Side-chain recognition between a nanobody and a ubiquitin-like domain

The target was a ubiquitin-like domain-containing protein from Lymnaeoidea.

Target sequence: MMSGDAVRYCRIEFHCQINQRTISLHQADCGTLTRIMNLKKDLENVFGLPPDQQEWYIREIQLHNEQNLQYYGIKDNSGNRNPFKIFVKNR

Starting nanobody binder, numbered sequentially along its chain: QVQLVESGGGLVQAGGSLRLSCAASGSIYDINFMGWYRQAPGKERELVAAIINYGNAHYADSVKGRFTISRDNAKNTVYLQMNSLKPEDTAVYYCNFEASTSPDDPYDLDDYWGKGTPVTVSS

Predicted complex (target, then binder):
């Protein structure tokens, strides 16, 4: 994607659980203004799931493809010693 | 010790309004999640509304347009304005903070729950 709106990054720790099995952990720096659909595309091979099968959550809040991480209050890495956590499961 | 105290529940007629408050006592250094949950008899606890960090409010589909969550950071307090109440909104409402009480580690996060405030909406 040629969008230049990934100006700020945040380190995210993804907790990925497929079919309610063992959770695998993955870390990535994600553009906080990048649309979540595009982040899902970038991470397809990391999770082994196409974007339309990736459901992303913070707590019980499902993250929607048309939004970005800033919409959910995740703005930058400033002062973070621990990465923000996103839970990923398959449909 | 940190304690969350809910208030504002009660009995109300359908179509009415209530405003719930949840105030934290004790030393809280960071709050990363403020949420309202509810549990009706025989049902699982469900998220109603939440604010992550200082982001936008999020709502369950069943309450969108009727409920408004807000926060007062100066008082470590979260509110739930509940309008156009329906009998289906009858439940015990609990507030939840994900927060750090460690002055040295703002990311040492724990969950704190209130004891709940009952809401009954009659026909």
């Amino acid at each position: 994607m040629m969008s230049g709106d990934a100006v700020r990054y945040c380190r995210i720790e993804f907790h990925c659980q497929i079919n309610q099995r063992t959770i695998s952990l993955h870390q990535a720096d994600c553009g906080t203004l990048t649309r979540i659909m595009n982040l899902k595309k970038d991470l397809e091979n990391v999770f082994g799931l196409p974007p339309d099968q990736q459901e992303w959550y913070i707590r019980e809040i499902q993250l929607h493809n048309e939004q970005n991480l800033q919409y959910y209050g995740i703005k930058d890495n400033s002062g973070n010693r621990n990465p923000f956590k996103i839970f990923v499961k398959n449909r | 010790q940190v304690q969350l105290v809910e208030s504002g529940g009660g009995l109300v007629q359908a179509g009415g309004s209530l405003r719930l408050s949840c105030a934290a006592s004790g030393s809280i250094y960071d709050i990363n999640f403020m949420g309202w949950y509810r549990q009706a008899p025989g049902k699982e606890r469900e998220l109603v509304a939440a604010i992550i960090n200082y982001g936008n409010a999020h709502y369950a589909d069943s309450v969108k347009g009727r409920f408004t969550i807000s926060r007062d950071n100066a008082k470590n307090t979260v509110y739930l304005q509940m309008n156009s109440l329906k009998p289906e909104d009858t439940a015990v409402y609990y507030c939840n903070f994900e927060a750090s009480t460690s002055p040295d580690d703002p990311y040492d996060l724990d969950d704190y729950w209130g004891k709940g405030t009952p809401v009954t909406v009659s026909s």

No experimental measurements were used, so all structures and binding effects described here are computational predictions.

The first step combined D30E and H58F, with which the binder was predicted to bind less avidly. Its His58, in CDR2, had rested against the target's Ile61, Tyr71 and Tyr72, while Asp30 in CDR1 had no steady partner. The variant could not be placed reliably, leaving the loss unexplained, and the starting design remained the current lead.

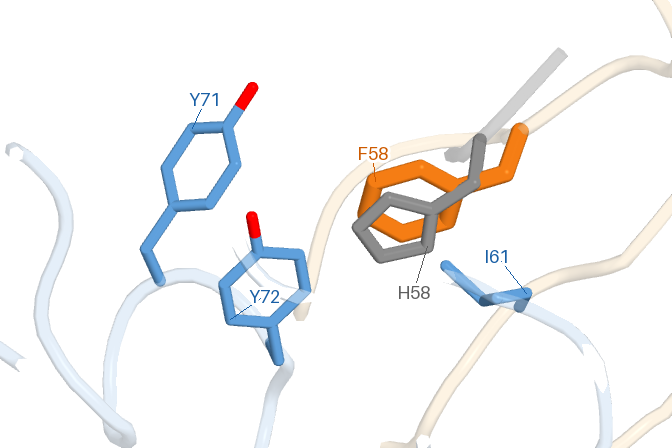
H58F beside target Ile61, Tyr71 and Tyr72, with the old side chain gray, the new one orange and target residues blue. Here and below, any dashes link polar atoms that lie close in one sampled model; the discussion ignores those that don't recur across predictions.

The thing to know about A50L, N53R and G55L, all in CDR2, is that they greatly weakened the predicted interaction. The binder's Asn53 had hydrogen-bonded to the backbone of target Gly73, and its Ala50 and Gly55 had grazed the target. No dependable pose emerged, but enlarging all three residues may have crowded this surface.

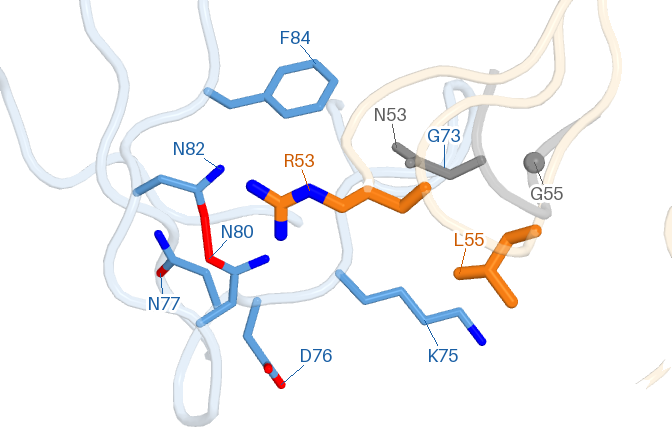
N53R and G55L near target Gly73, Lys75 and Phe84.

The variant carrying N53Y, Y54Q and D111M was annotated as affinity-enhancing in the predictions and became the current lead. Where the binder's Asn53 had reached only Gly73, Tyr53 lay against the target's Ile58, Gly73, Ile74 and Phe84 and hydrogen-bonded to the backbone of Lys85. An aromatic ring with a polar tip plausibly suited this nonpolar patch and its backbone edge. Binder Gln54 made only light contact, and Met111 in CDR3 traded a salt bridge to target Arg59 for packing against it. No edit could be credited alone.

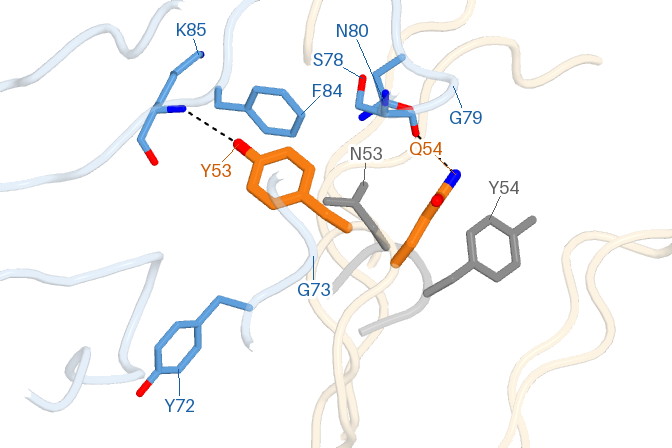
N53Y and Y54Q near target Gly73, Phe84 and Lys85.

The model suggested that F33N, H58F and Y107R left affinity lower than in the current lead. The binder's Phe58 added contact with target Tyr71 and Tyr72, and Arg107 in CDR3 formed a salt bridge with target Glu13. However, Asn33 in CDR1 scarcely reached target Arg59, which Phe33 had pressed against, and binder Glu98 lost its salt bridge to that arginine. The losses around Arg59 apparently outweighed the gains.

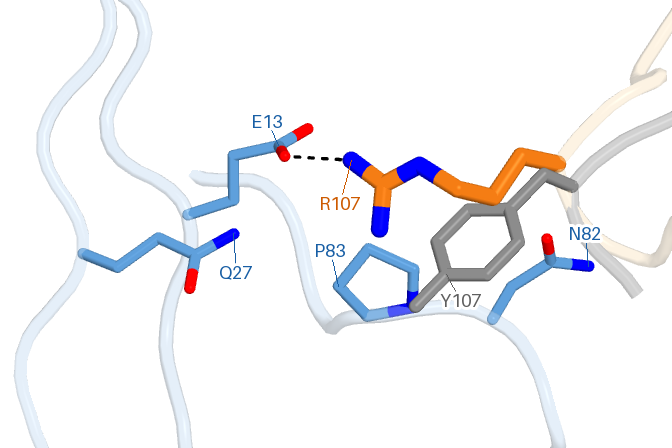
Y107R near target Glu13, Asn82 and Pro83.

With Y53D, H58F and P106S, the binder was expected to bind less avidly, and its pose shifted. Of the target residues that Tyr53 had covered, Asp53 kept only Phe84; a short, charged side chain was probably a poor match for that patch. In CDR3, Ser106 gave up the proline's contact with target Arg81 and Asn82. Binder Phe58 again reached Tyr71 and Tyr72 on the target, but the variant was set aside.

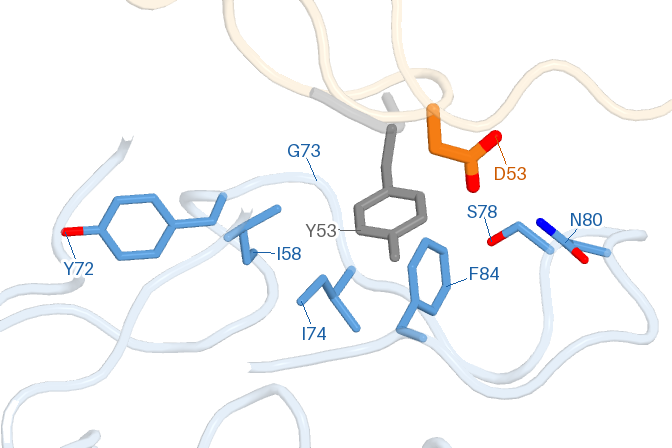
Y53D near target Ile58, Ile74 and Phe84.

The next step, F33Y, N56G and L109P, strengthened the predicted interaction and supplied a new current lead. The binder's Tyr33 kept a ring against target Arg59, while Gly56 in CDR2 and Pro109 in CDR3 touched the target more lightly than their predecessors. Binder Asp30 and Asn32 gained contact with target Asn82, as CDR3 lost contact with Arg81. Glycine and proline alter backbone freedom, so the benefit may have come from how the loops settled.

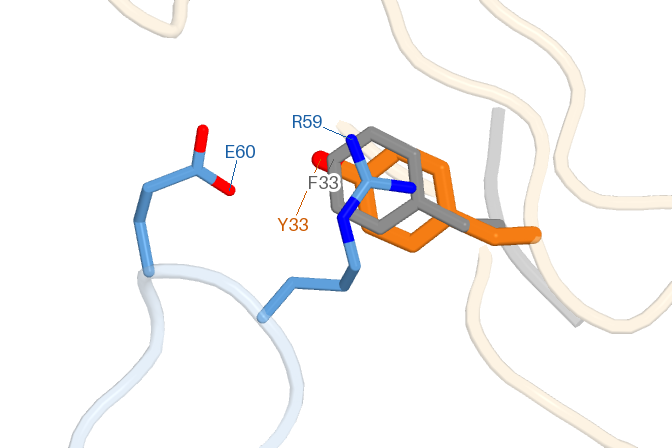
F33Y beside target Arg59 and Glu60.

The variant with I52S, G56P and Y107F was annotated as sharply affinity-lowering in the predictions and had no trustworthy pose. The binder's Ile52, in CDR2, had nestled against target Ile58, Ile61 and Tyr72, a nonpolar surface that a small, polar serine would cover poorly. Proline may also have forbidden the backbone shape that Gly56 allowed. The edit at 107 removed only a hydroxyl from a ring lying on target Pro83.

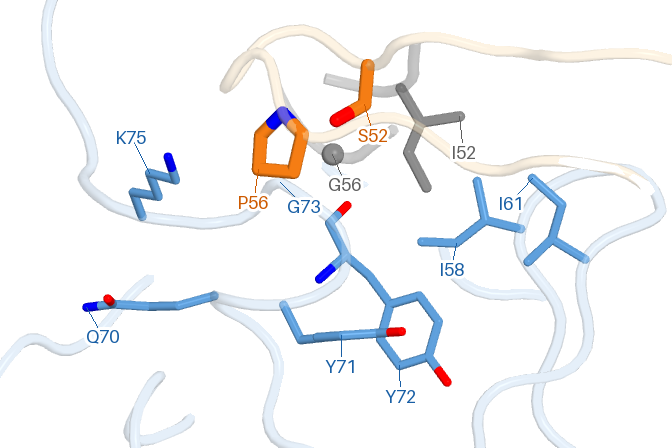
I52S and G56P near target Ile58, Ile61 and Tyr71, with the variant laid onto the earlier design's pose.

The model suggested that Y53E, Y107L and P109A left affinity far lower than before. It could not place this variant with confidence either. Like aspartate earlier, glutamate at binder position 53 offered a charge where a ring had covered target Ile58, Ile74 and Phe84. That was a likely cost, though the CDR3 edits, near target Asn82 and Pro83, may have contributed.

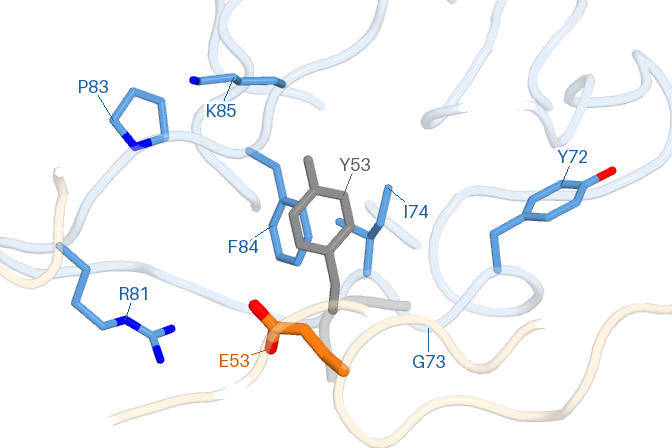
Y53E near target Ile74, Phe84 and Lys85.

With Y33N and I52L, the binder was predicted to bind far less avidly, and no reliable pose was found. Asparagine again removed the binder's ring from target Arg59. Leucine matches isoleucine in size but branches farther from the backbone, so it may have fitted differently against target Ile58 and Ile61. The two effects could not be separated.

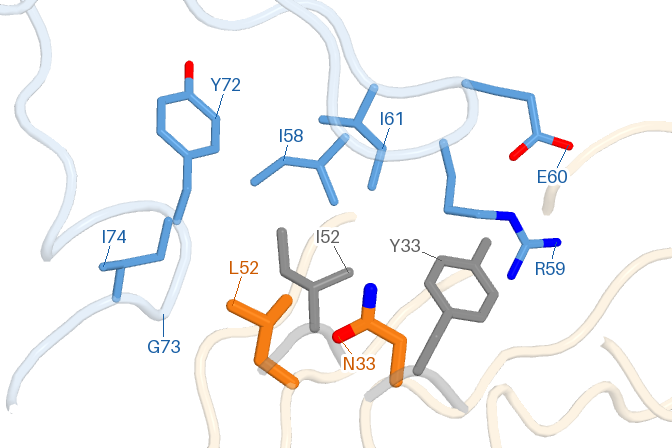
I52L and Y33N near target Ile58, Arg59 and Ile61, with the variant laid onto the earlier design's pose.

The pair G56L and P109L greatly weakened the modelled interaction. The binder's Gly56 had skimmed target Tyr71, Tyr72 and Gly73, whereas Leu56 only brushed Tyr71. Binder Leu109 settled against target Asn82 and CDR3 regained Arg81, but Asp30 and Asn32 in CDR1 lost their hold on Asn82. This largely reversed the rearrangement seen when glycine and proline were introduced.

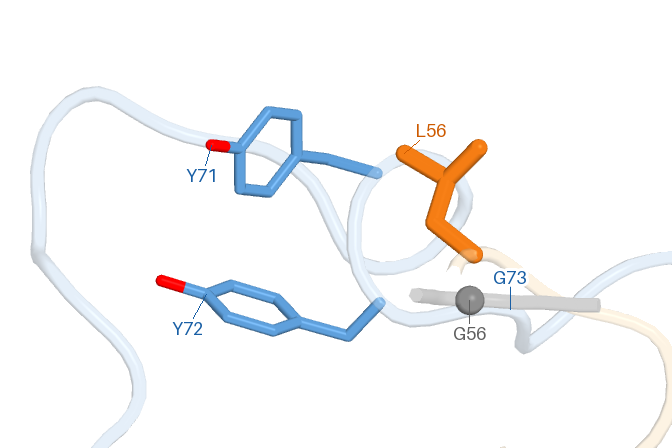
G56L beside target Tyr71, Tyr72 and Gly73.

The variant combining Y53F, Y107V and P109I was annotated as affinity-lowering in the predictions. The binder's Phe53 still covered target Ile58, Ile74 and Phe84 but lost Gly73 and the hydrogen bond to the Lys85 backbone, suggesting a role for the tyrosine hydroxyl. Binder Val107 left target Pro83 and made a backbone hydrogen bond to Asn82. Ile109 also met Asn82, and CDR1 again let go of it.

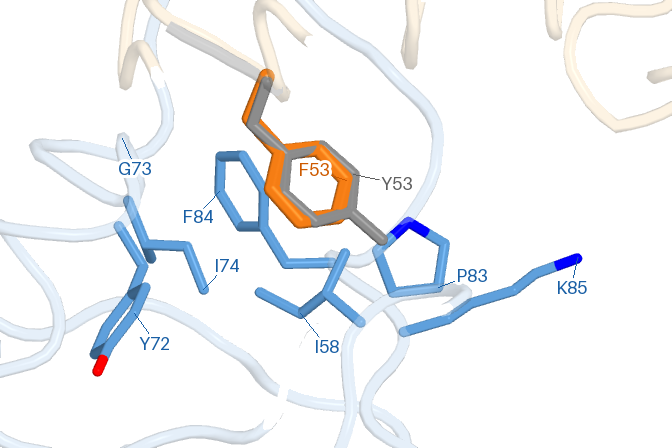
Y53F near target Ile58, Phe84 and Lys85.

The model suggested that D30Y, N32R and E98T left affinity much lower than before, with no dependable pose. Each edit replaced a polar partner for the target: binder Asp30 had formed a salt bridge with Arg81, Asn32 a hydrogen bond with Asn82, and Glu98 a salt bridge with Arg59. Removing acids and adding a positive charge probably suited this arginine-bearing surface badly.

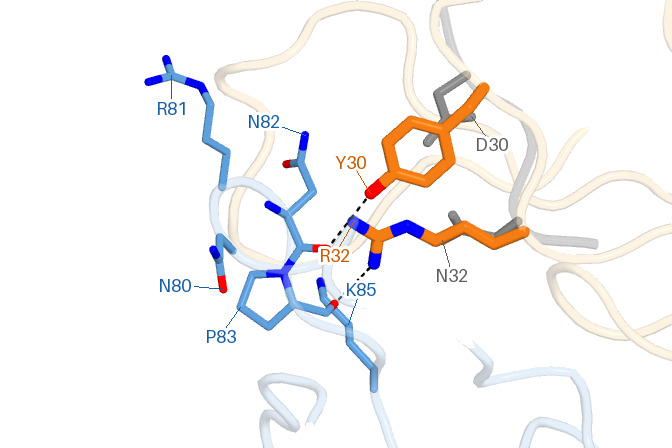
N32R and D30Y near target Arg81 and Asn82.

With D30N, G55R and M111F, the binder was expected to bind less avidly. Its neutral Asn30 kept none of the aspartate's contacts with target Arg81 and Asn82, and its Asn32 lost Asn82 too. Binder Arg55 found no steady partner, while Phe111 leaned on target Arg59 as methionine had. The loosening of CDR1 was the most visible cost.

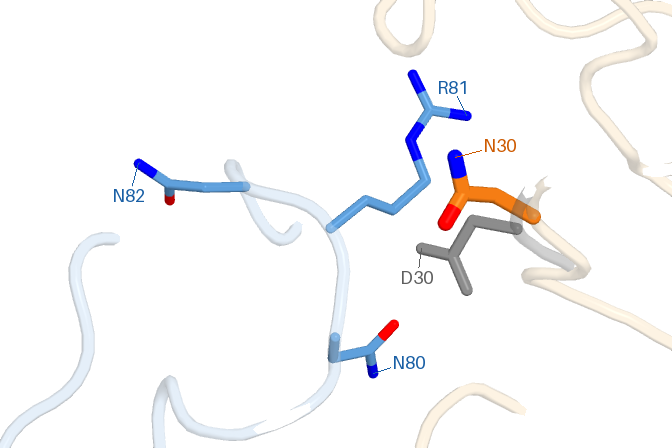
D30N near target Asn80, Arg81 and Asn82.

The thing to know about G55D and H58F is that they strengthened the predicted interaction, giving a new current lead. Contacts explained little: binder Asp55 grazed target Gly73 as glycine had, and Phe58 lay on target Ile61 as histidine had. Binder Gln54 exchanged a hydrogen bond to target Asp76 for one to Lys75. Phenylalanine may have suited the nonpolar Ile61, and aspartate the nearby Lys75, but H58F had also appeared in variants predicted to be weaker and could not be credited alone.

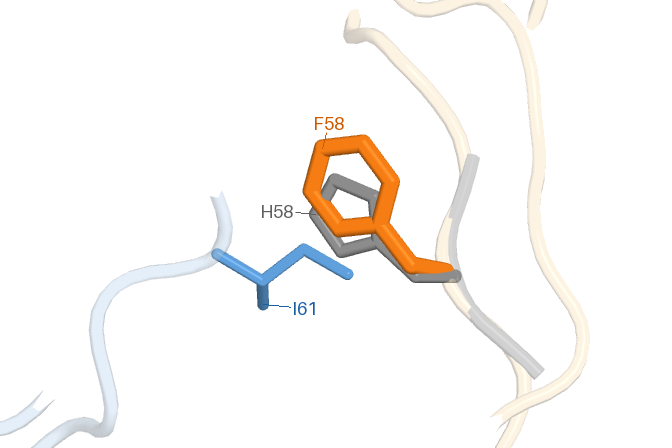
H58F beside target Ile61.

The variant with Y29F, I52V and Y107W was annotated as affinity-lowering in the predictions. In CDR1, binder Phe29 lost the tyrosine's hydrogen bond and packing with target Arg81. The shorter Val52 kept target Ile58 but no longer reached Ile61, which binder Leu47 also left. Trp107 extended to target Glu13 and Asp55 formed a salt bridge with target Lys75, apparently without making up the difference.

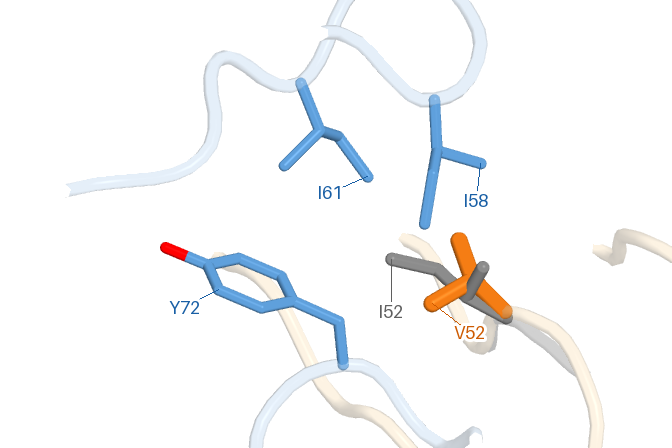
I52V near target Ile58, Ile61 and Tyr72.

The model suggested that Y33F, G56R and P106F left affinity far lower than before. Binder Phe33 stayed on target Arg59, but Arg56 pressed against target Tyr71, Phe106 met target Lys75, and the pose shifted. Hydrogen bonds from binder Asn32 to Asn82 and from framework Tyr37 to Arg59 disappeared. The added bulk at 56 or 106 may have displaced the binder.

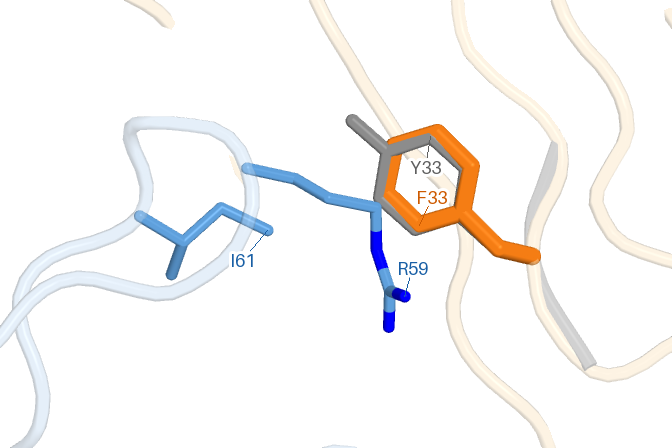
Y33F near target Arg59 and Ile61, with the old binder laid onto the new pose.

With Y29W, N96R and S100L, the binder was predicted to bind less avidly. Its Asn96, in CDR3, had hydrogen-bonded to target Arg59. Arg96 gained a salt bridge with target Glu60 but set a like charge beside Arg59, probably at a cost, and binder Tyr37 lost its hydrogen bond to that arginine. Binder Trp29 lost target Arg81, while Leu100 added packing against Asn82.

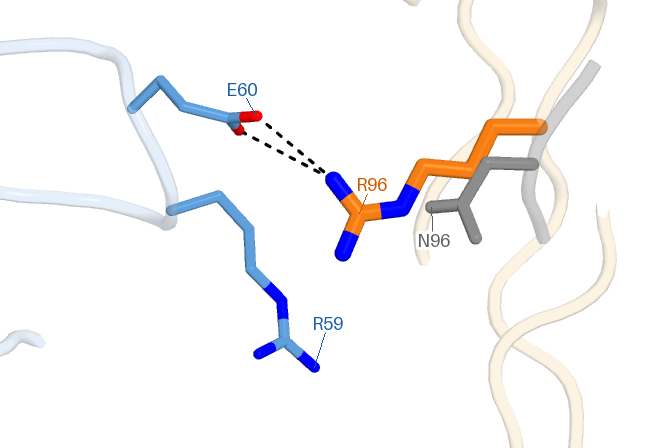
N96R beside target Arg59 and Glu60.

Taken together, Y33F, P106S and P109L left the predicted interaction about where it was, and the current lead stood. Binder Phe33 lay on target Arg59 as tyrosine had. Binder Ser106, Leu109 and Asp30 gained contacts with target Asn82, perhaps offsetting those that Asn32 lost. Since Y33F and P109L were tolerated here, the large predicted losses that accompanied them earlier more likely arose from the edits at 56, or from P106F.

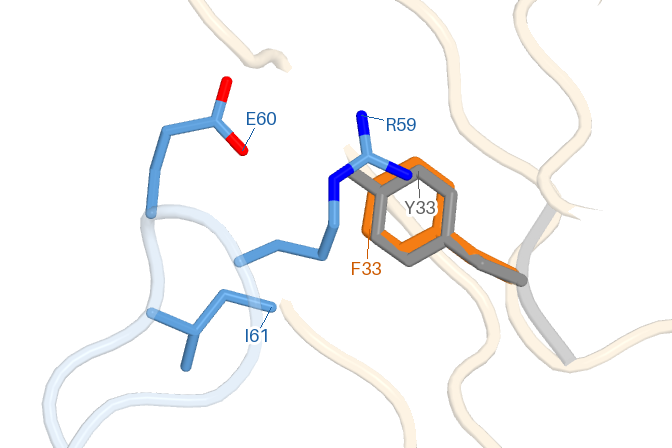
Y33F near target Arg59, Glu60 and Ile61.

The best design overall carried F33Y, N53Y, Y54Q, G55D, N56G, H58F, L109P and D111M. It was predicted to bind far better than the starting nanobody, through a confidently modelled interface.

Final sequence: QVQLVESGGGLVQAGGSLRLSCAASGSIYDINYMGWYRQAPGKERELVAAIIYQDGAFYADSVKGRFTISRDNAKNTVYLQMNSLKPEDTAVYYCNFEASTSPDDPYDPDMYWGKGTPVTVSS

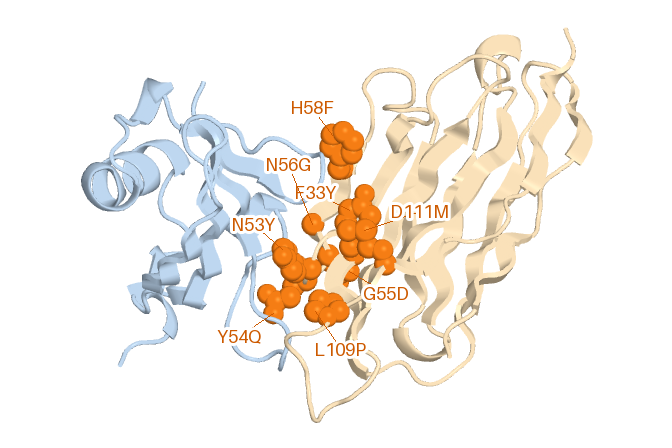
The whole final complex, with the target pale blue, the binder pale orange and side chains that differ from the start shown as orange spheres.

Because edits always came in groups, the preferences at single positions remain inferences. Around target Arg59, the predictions favored an aromatic ring at binder position 33, hydrogen bonds from Tyr37 and Asn96, a salt bridge from Glu98 and nonpolar contact from Met111. Against the target's Ile58, Ile61, Ile74 and Phe84, they favored nonpolar cover from binder Leu47, Ile52, Tyr53 and Phe58, with Tyr53 also bonding to the Lys85 backbone and Gln54 to the backbone around Lys75. Along target Arg81, Asn82 and Pro83, they favored binder Tyr29, Asn32 and Tyr107, with an acid kept at position 30.

The predictions disfavored variants that put an acid at binder position 53, replaced Ile52, removed the ring at 33, enlarged Gly56 or brought a positive charge close to target Arg59. A new salt bridge at the edge was not enough when these central contacts were lost.